# Reading the interface between a minibinder and XerD

The surface this binder covers is largely helical, with a stretch of strand and some loops at its edges. One part is rich in basic side chains, and the neighbouring part is mostly hydrophobic. It belongs to the tyrosine recombinase XerD from Alphaproteobacteria, and our 65-residue minibinder lays two helices across it.

Target sequence: MRQARVLTEPELKRLLAVVAQRKHAARDRFALILSHLAGLRVGEIAGLILRDVFETNGGVREQLRVRASIAKGGHERVVFMSERLRREIIRYREAIPDFTGRELDAPLLLTQKRTAFSPNTLCQLMGQLYRDAGLDGASSHSGRRWFITQLAHSGVSPKVIMTLAGHRNMTTTQRYIDVRDDMMRAAVELL

Starting binder: KKKKDDDDDDDYDEEEKKDDEEILKFFEELYKKANKDEQFALKLILKYLFGQDVEIDGNGKFKLK

Modelled complex:
């Protein structure tokens, strides 16, 4: 068995149901959601701030920038958000006490001490969540592996390949970037 | 900085490196069976996931640039 077990959909539902019983249920759920539906690394999730996900008016952003300061290797990137992920972000926002009173530079996820997680402490939390759900072999990498597996399959689906066909002539760097973004948005949306 | 902090980060970093290697291997298996359009899509997905260019060598292995 590989170290990063990929959950089935029923196992993910069971995990989220078990997590719903915890003291910090909304936070713990959302950490797992970001791992599964945005495919973020644990260290990236730990480093997110409210501004990365929410606009100044409190609305949910259409895409998430993984800032170079939190990205592995220092390579900033853009993450497209599916409608499913955007609904989960709204759910989390509704669970934040006094959301409108929070500074946008505050951590997205807070420890019980009201501080940001370190990558290692969030990794340990996620491991505990999987153990609580009886999901032996799952780890903090399981959500990202689930996302990657689903994205690879959706990315070669007929719908996404047809999006590529709409960009037949890739003669410039700009057209390559446009095709990449269109394809990735379509693929992520199927998750 | 302090060795204790480095030791914690080293364990996390090593697990991340191993996970990245497994991800690349997963994509190598898909790539071998893919047609040209699917191969192009898989390379775009890899660049999206890692934020950097990915090359395939003569042995069919992916490498991050």
């Amino acid at each position: 068995m590989r170290q990063a077990r990929v959950l089935t959909e029923p196992e993910l539902k069971r995990l989220l149901a078990v997590v719903a019983q915890r003291k910090h249920a909304a936070r713990d759920r959302f950490a797992l959601i970001l791992s599964h539906l945005a495919g973020l690394r644990v260290g990236e999730i730990a480093g997110l701030i409210l501004r990365d996900v929410f606009e100044t008016n409190g609305g949910v952003r259409e895409q998430l920038r993984v800032r170079a300061s939190i990205a592995k290797g220092g390579h900033e990137r853009v993450v497209f958000m599916s409608e499913r992920l955007r609904r989960e972000i709204i759910r989390y926002r509704e669970a934040i006490p006094d959301f409108t009173g929070r500074e946008l530079d505050a951590p997205l996820l807070l420890t019980q001490k009201r501080t940001a997680f370190s990558p290692n402490t969030l990794c340990q939390l996620m491991g505990q969540l999987y153990r609580d759900a009886g999901l032996d072999g799952a780890s903090s990498h399981s959500g990202r592996r689930w996302f990657i597996t689903q994205l690879a399959h959706s990315g070669v689906s007929p719908k996404v390949i047809m999006t590529l066909a709409g960009h037949r002539n890739m003669t410039t760097t700009q057209r390559y970037i446009d095709v990449r973004d269109d394809m990735m948005r379509a693929a992520v949306e199927l998750l | 900085k302090k060795k204790k902090d480095d030791d914690d980060d080293d364990d996390y970093d090593e697990e991340e490196k191993k996970d990245d290697e497994e991800i690349l291997k997963f994509f190598e298996e898909l790539y071998k069976k893919a047609n040209k359009d699917e191969q192009f899509a898989l390379k775009l997905i890899l660049k999206y996931l890692f934020g950097q260019d990915v090359e395939i060598d003569g042995n069919g292995k992916f490498k991050l640039k």

Nothing here is measured: every structure and every effect on binding is a prediction. A script chooses the substitutions, which are always in the binder. Each mutant is built on and compared with the current lead, initially the starting design.

## 1. F40I

F40I is predicted to bind about as well as the current lead and is not carried forward. In the binder's second helix, Phe40 lies against target Leu164 and Tyr176. The smaller isoleucine reaches only Leu164, which suggests that the aromatic contact with Tyr176 is dispensable.

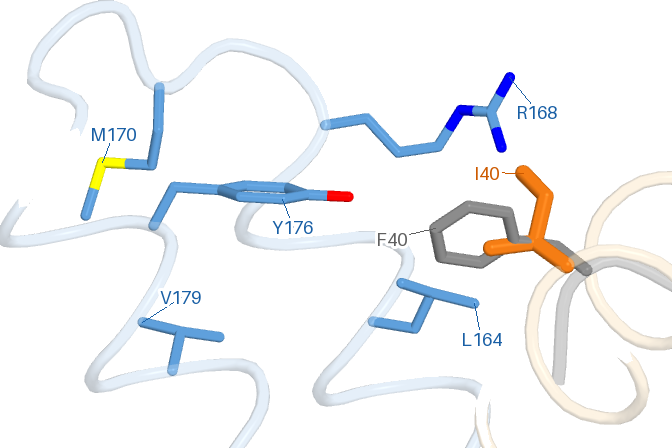
F40I near target Leu164 and Tyr176, with the old side chain in gray, the new one in orange and target residues in blue. In every panel, a dashed line is a polar contact in that particular model; some don't hold up in repeat predictions, and the text doesn't count them.

## 2. E16H

In the model, E16H appears to compromise binding and is set aside. Glu16, in the binder's first helix, nestles among target Arg41, Lys72 and His141, forming a salt bridge with Arg41. Histidine offers Arg41 a hydrogen bond instead and loses His141. A mostly neutral ring is probably a poorer partner for this basic patch than a carboxylate.

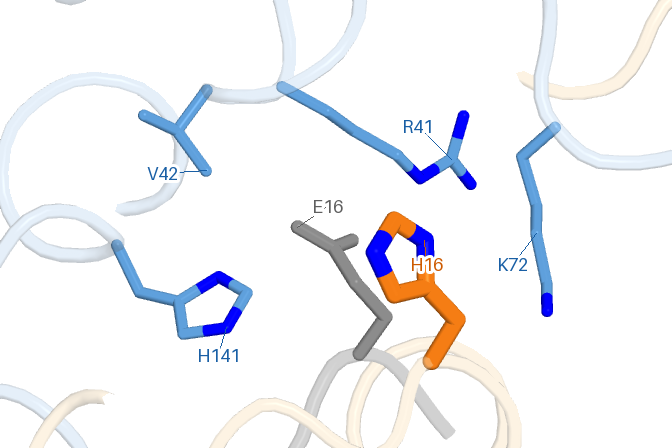
E16H beside target Arg41, Lys72 and His141.

## 3. E15R and D20N

After E15R and D20N, predicted affinity is much lower, so the lead stands. Binder Glu15 only grazes target His141, whereas arginine settles against it. Asparagine, however, gives up binder Asp20's salt bridges to target Arg41 and Lys72. Both substitutions make the first helix less negative beside a positive surface, a plausible cause, though we cannot divide the blame.

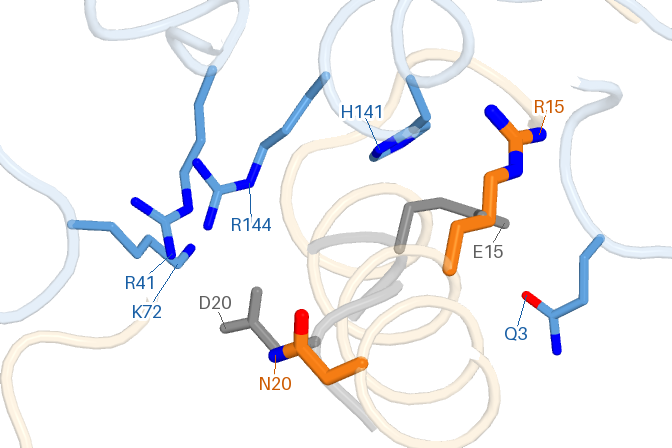
E15R and D20N with target Arg41, Lys72 and His141.

## 4. K18L and A41N

The K18L and A41N mutant is predicted to be far weaker than the current lead and is dropped. Binder position 18 hardly meets the target with either side chain. Binder Ala41 touches target Met183; asparagine keeps that contact and hydrogen-bonds to the backbone of target Gly155. Meanwhile, binder Asp37 and Phe40 lose target Ile161 and Leu164, respectively. The larger, polar side chain may unsettle the second helix, but it is not tested alone.

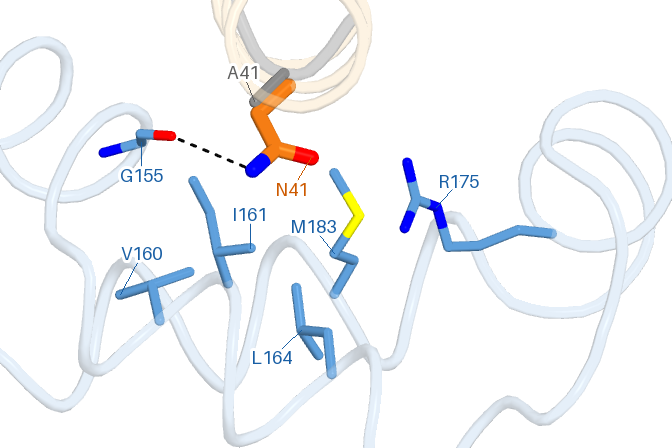
A41N with target Gly155, Ile161, Leu164 and Met183.

## 5. F27L and Y48M

Together, F27L and Y48M appear to reduce computed binding, and neither is kept. Binder Phe27 covers target Ile148 and Ala152, while leucine reaches only Ile148. Binder Tyr48 fills a pocket lined by target Val79, Phe80, Phe147, Leu151, Met184 and Val188, and hydrogen-bonds to the Phe80 backbone. Methionine loses that bond along with Val79, Leu151 and Val188, although its backbone bonds to target Arg77. Thinner packing at either site could explain the decline.

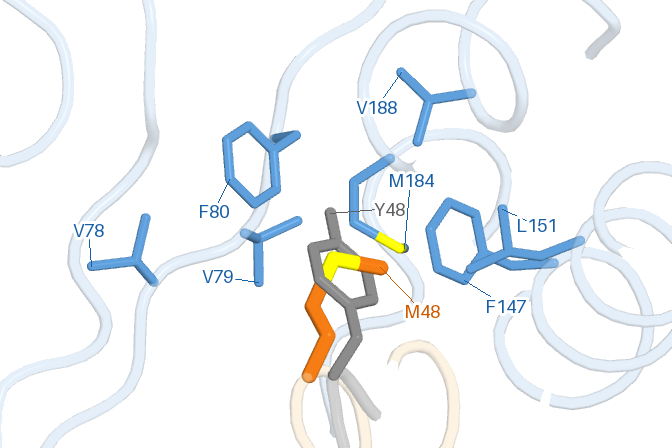
Y48M among target Val79, Phe80, Phe147, Leu151, Met184 and Val188.

## 6. I45V

With I45V, modelled affinity is lower, so isoleucine stays. Ile45, in the binder's second helix, spans target Leu151, Gly155, Met183 and Met184. Valine, one carbon smaller, retains only Leu151 and Met184. The site appears sensitive to even a small gap in hydrophobic packing.

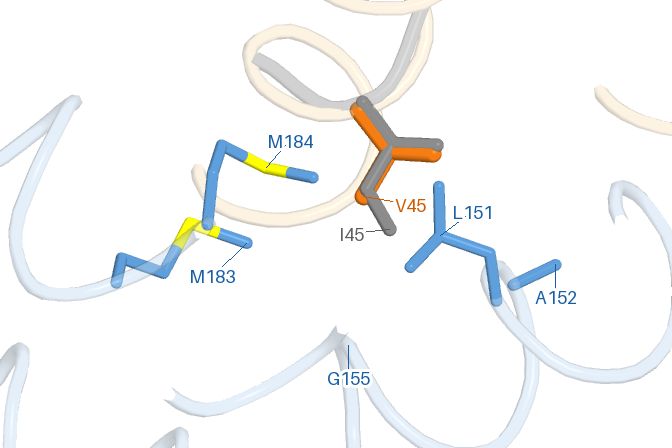
I45V with target Leu151, Gly155, Met183 and Met184.

## 7. L42A and Y48W

Against the current lead, L42A with Y48W is predicted to be far weaker and is discarded. Alanine cannot reach target Val156 as binder Leu42 does. Tryptophan stays in the pocket of binder Tyr48, but loses target Val79 and Val188 and moves its hydrogen bond from the backbone of target Phe80 to that of Val78. A larger ring need not fit better, although the missing leucine may matter as much.

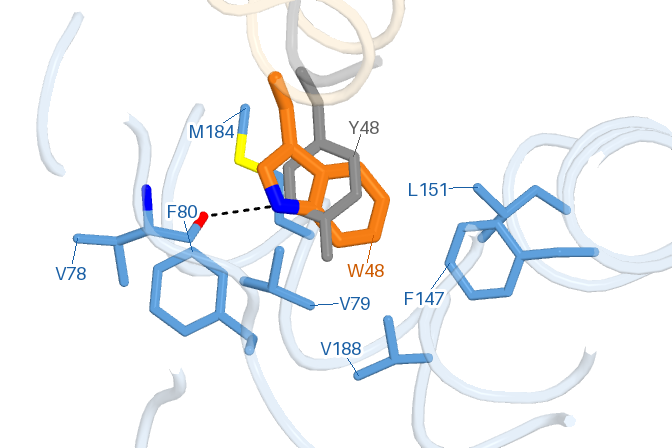
Y48W with target Val78, Val79, Phe80 and Val188.

## 8. L42K

The model suggests that L42K impairs binding, and the lead is unchanged. Lysine trades binder Leu42's contact with target Val156 for a hydrogen bond to the backbone of target Ala152. Binder Glu38 also loses Val156. The new polar bond apparently cannot replace hydrophobic cover here.

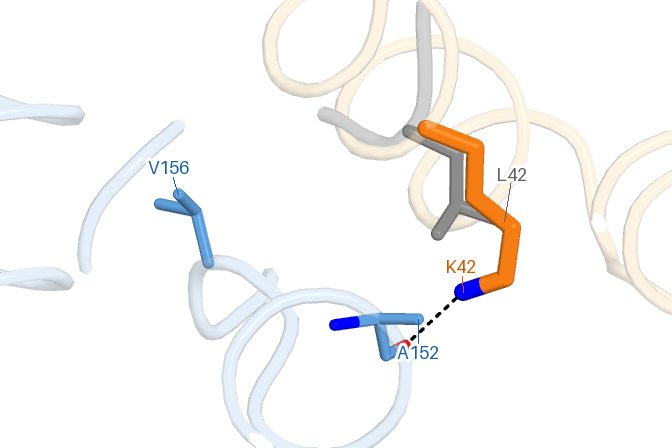
L42K near target Ala152 and Val156.

## 9. E16K and F27Y

After E16K and F27Y, expected affinity is much lower, and the mutant is abandoned. The model cannot place it reliably on the target, so its contacts are unknown. On chemistry alone, binder Lys16 could repel target Arg41 and Lys72, while Tyr27 brings a hydroxyl toward nonpolar target Ile148 and Ala152.

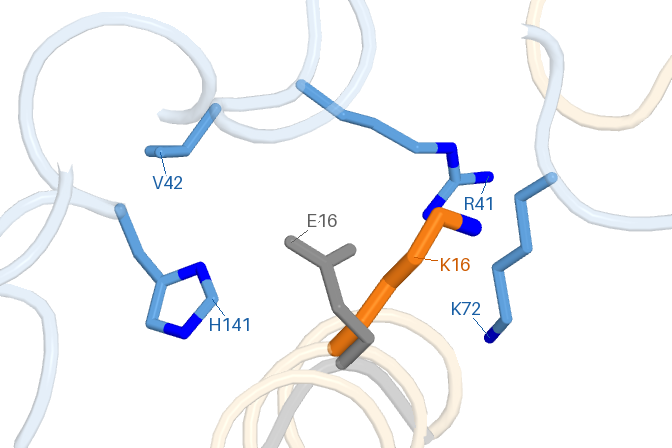
E16K, overlaid on the current lead's pose, with target Arg41, Lys72 and His141.

## 10. E38D and K47R

E38D with K47R is predicted to be weaker than the current lead and is not retained. Binder Glu38 rests against target Val156 and Ile161, contacts the shorter aspartate loses. Binder Lys47 sits near the like charge of target Arg180; arginine adds direct contact but remains positive. Lost reach at position 38 is a plausible explanation, though the pair is not separated.

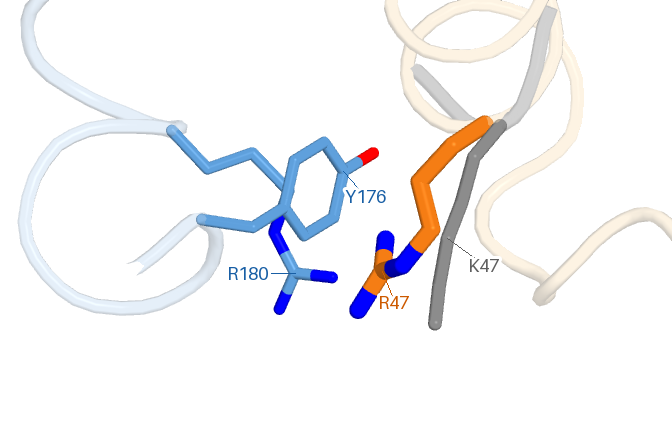
K47R near target Tyr176 and Arg180.

## 11. D8L

By the calculation, D8L appears to be neutral, so the lead keeps aspartate. Binder Asp8, early in the first helix, only brushes target Asn120, whereas leucine lies against it. A hydrophobic contact with a polar residue at the rim seems to add little.

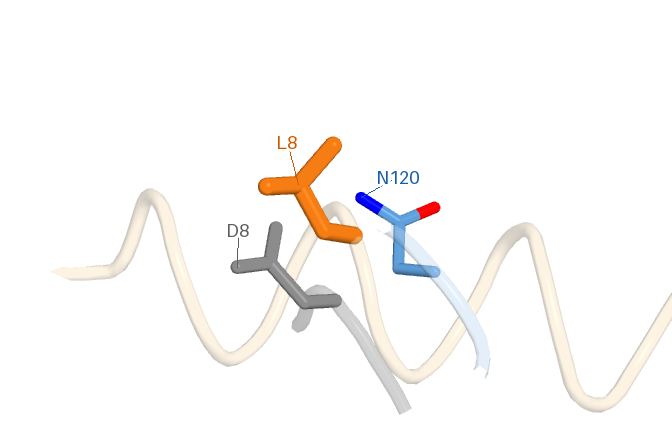
D8L beside target Asn120.

## 12. D19K

With D19K, predicted affinity falls sharply, and the mutant is rejected. Binder Asp19 touches target His141 and forms a salt bridge with target Arg145. Lysine keeps His141 but loses the bridge, and binder Glu22 loses its own bridge to Arg145. Placing a positive charge beside this arginine is the likely problem.

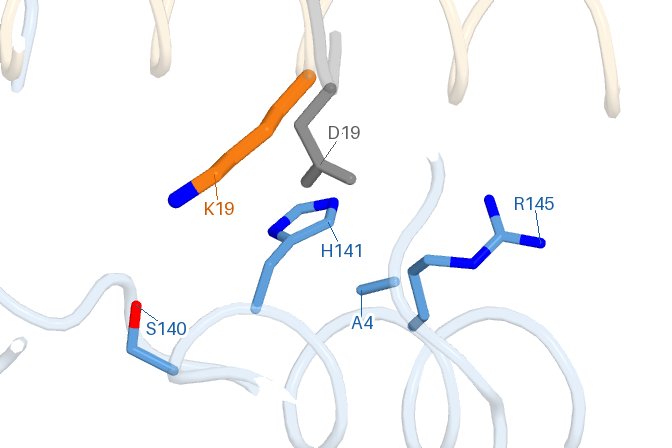
D19K with target His141 and Arg145.

## 13. D20Y and F50D

The D20Y and F50D mutant is computed to be far weaker than the current lead and goes no further. Binder Phe50 makes only glancing contact with target Arg41 and Arg144, and aspartate forms salt bridges with both. Tyrosine, however, forfeits binder Asp20's bridges to target Arg41 and Lys72. Both mutants lacking Asp20 fare badly, hinting that it matters, though removing Phe50 might also disturb the binder's own packing.

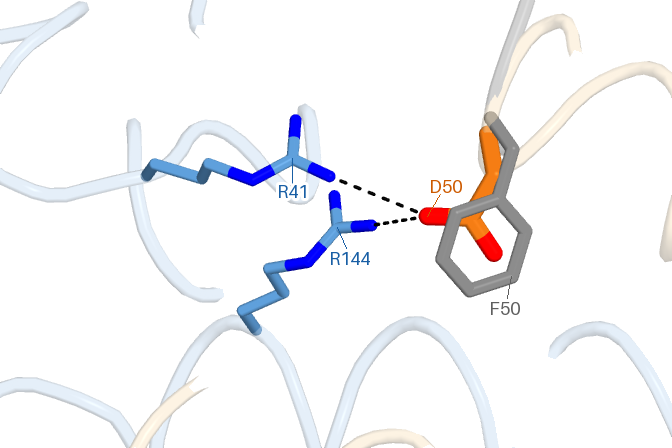
F50D beside target Arg41 and Arg144.

## 14. A41L and I45M

In the prediction, A41L and I45M together appear to weaken binding and are left behind. Relative to alanine, binder Leu41 adds target Gly155 and Val160. Binder Met45 gains target Ala152 but loses Met183. Elsewhere, binder Phe26 and Phe27 lose target Thr149 and Ala152, respectively. Extra bulk may therefore displace neighbouring contacts.

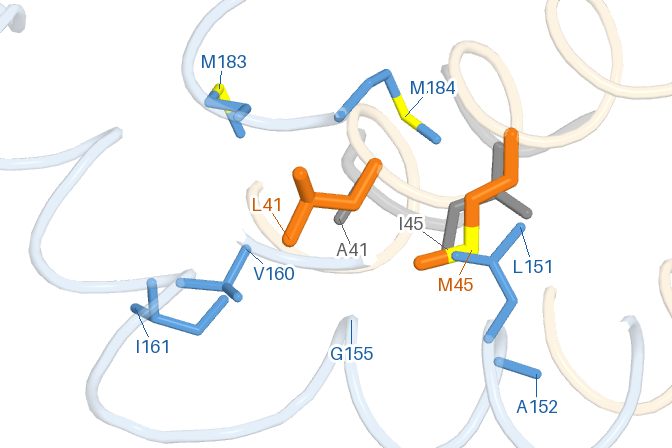
A41L and I45M with target Ala152, Gly155, Val160 and Met183.

## 15. D19F

After D19F, predicted affinity is higher, and this mutant becomes the current lead. Binder position 19 loses its salt bridge to target Arg145, but the new ring lies against target His141, Arg144, Arg145 and Ile148. Binder Glu16 also gains a hydrogen bond to His141. Aromatic rings can nestle against arginine side chains, and this broad contact probably outweighs the lost bridge. Recall D19K: its trouble seems to be the positive charge, since the acid itself is replaceable.

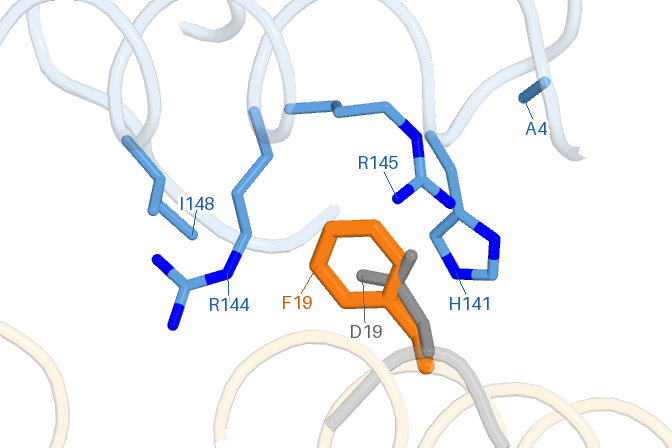
D19F among target His141, Arg144, Arg145 and Ile148.

## 16. I45M and G51N

Against the current lead, which now carries Phe19, I45M with G51N is predicted to be weaker and is dropped. Binder Met45 again adds target Ala152. In a binder loop, Gly51 only skims the target, whereas asparagine touches target Arg77 and hydrogen-bonds to the backbone of target His75. Yet binder Tyr48 loses target Phe147 and Val188, and binder Gln52 loses His75. Either substitution might be shifting Tyr48 in its pocket.

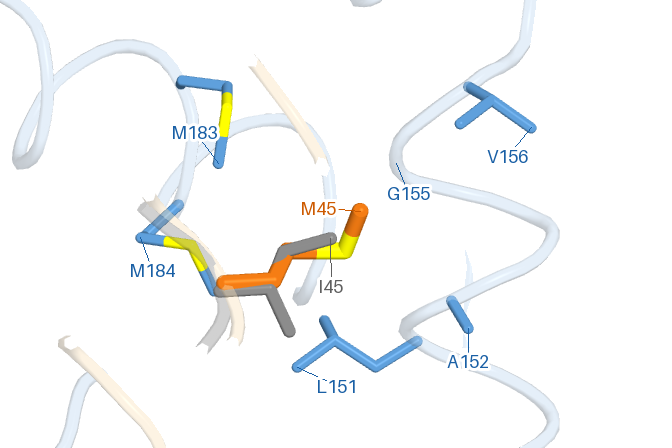
I45M with target Leu151, Ala152, Gly155 and Met184.

## 17. K1N

K1N appears to leave modelled binding about the same and is not adopted. Neither side chain at the binder's N-terminus makes lasting contact with the target. Binder Asp8 gains a hydrogen bond to target Asn120, with no evident benefit.

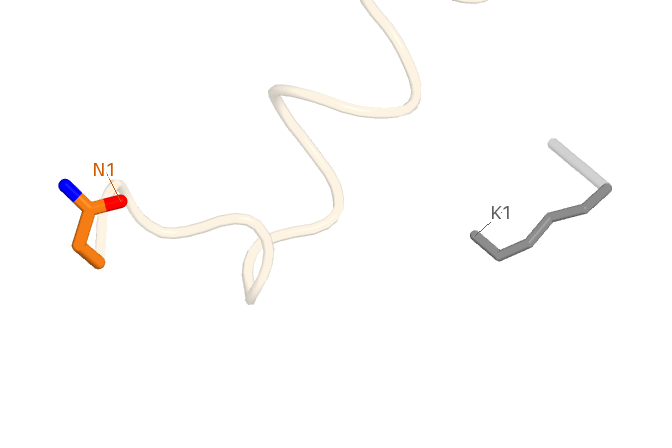
K1N, with the earlier binder overlaid on the new pose and no target residue near enough to draw.

## 18. L44A and L49I

With L44A and L49I, predicted affinity is higher, and the mutant takes over as the current lead. Trimming binder Leu44 to alanine keeps target Arg180 but loses Met183. At binder position 49, isoleucine keeps target Ile148, gives up Phe147 and Leu151, and forms a backbone hydrogen bond to target Arg144. Elsewhere, binder Phe40 gains target Val179 and Arg180, and binder Asp37 gains target Leu164. The second helix may be settling into a better position, but neither substitution can be credited alone.

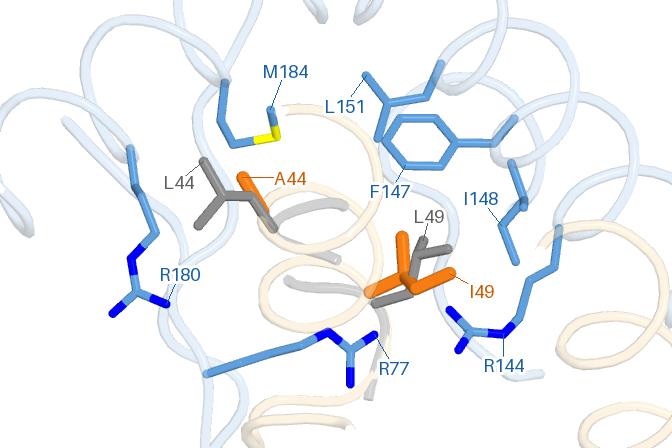
L44A and L49I with target Arg144, Phe147, Ile148, Leu151 and Arg180.

## What the predictions favor

The best design carries D19F, L44A and L49I. It is predicted to bind far better than the starting design, with a confidently modelled interface.

Final binder: KKKKDDDDDDDYDEEEKKFDEEILKFFEELYKKANKDEQFALKAILKYIFGQDVEIDGNGKFKLK

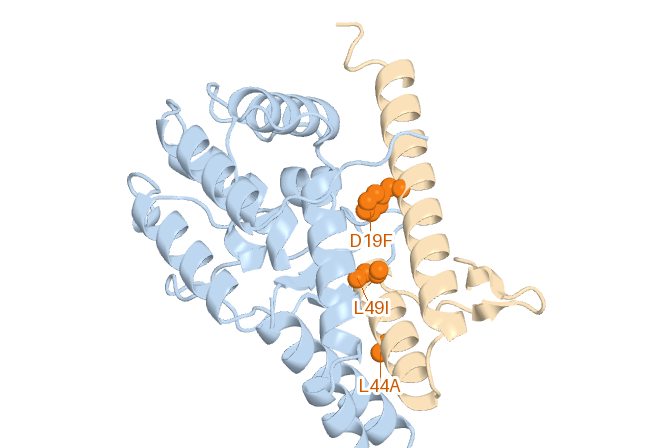
The final complex, with the target in pale blue, the binder in pale orange and the side chains changed from the start as orange spheres.

Along the first helix, the predictions favor acids at binder positions 16 and 20, facing target Arg41 and Lys72, and phenylalanine at 19, against target His141, Arg144, Arg145 and Ile148. Binder Phe27 covers target Ile148 and Ala152, although it is never varied alone.

Along the second helix, they favor closely fitted hydrophobic side chains: binder Leu42 against target Val156, and Ile45 against target Leu151 and Met184. Evidence from paired substitutions also supports Tyr48 in the pocket by target Phe80, the reach of Glu38, a small Ala41, and Ala44 together with Ile49. Binder positions 1, 8 and 40 tolerate the replacements tried.

The changes to avoid are adding positive charge opposite the basic patch, shrinking or charging the snug hydrophobic contacts, and adding bulk that may displace neighbours. In these models, a new hydrogen bond or salt bridge is no guarantee of improvement when the surrounding fit is lost.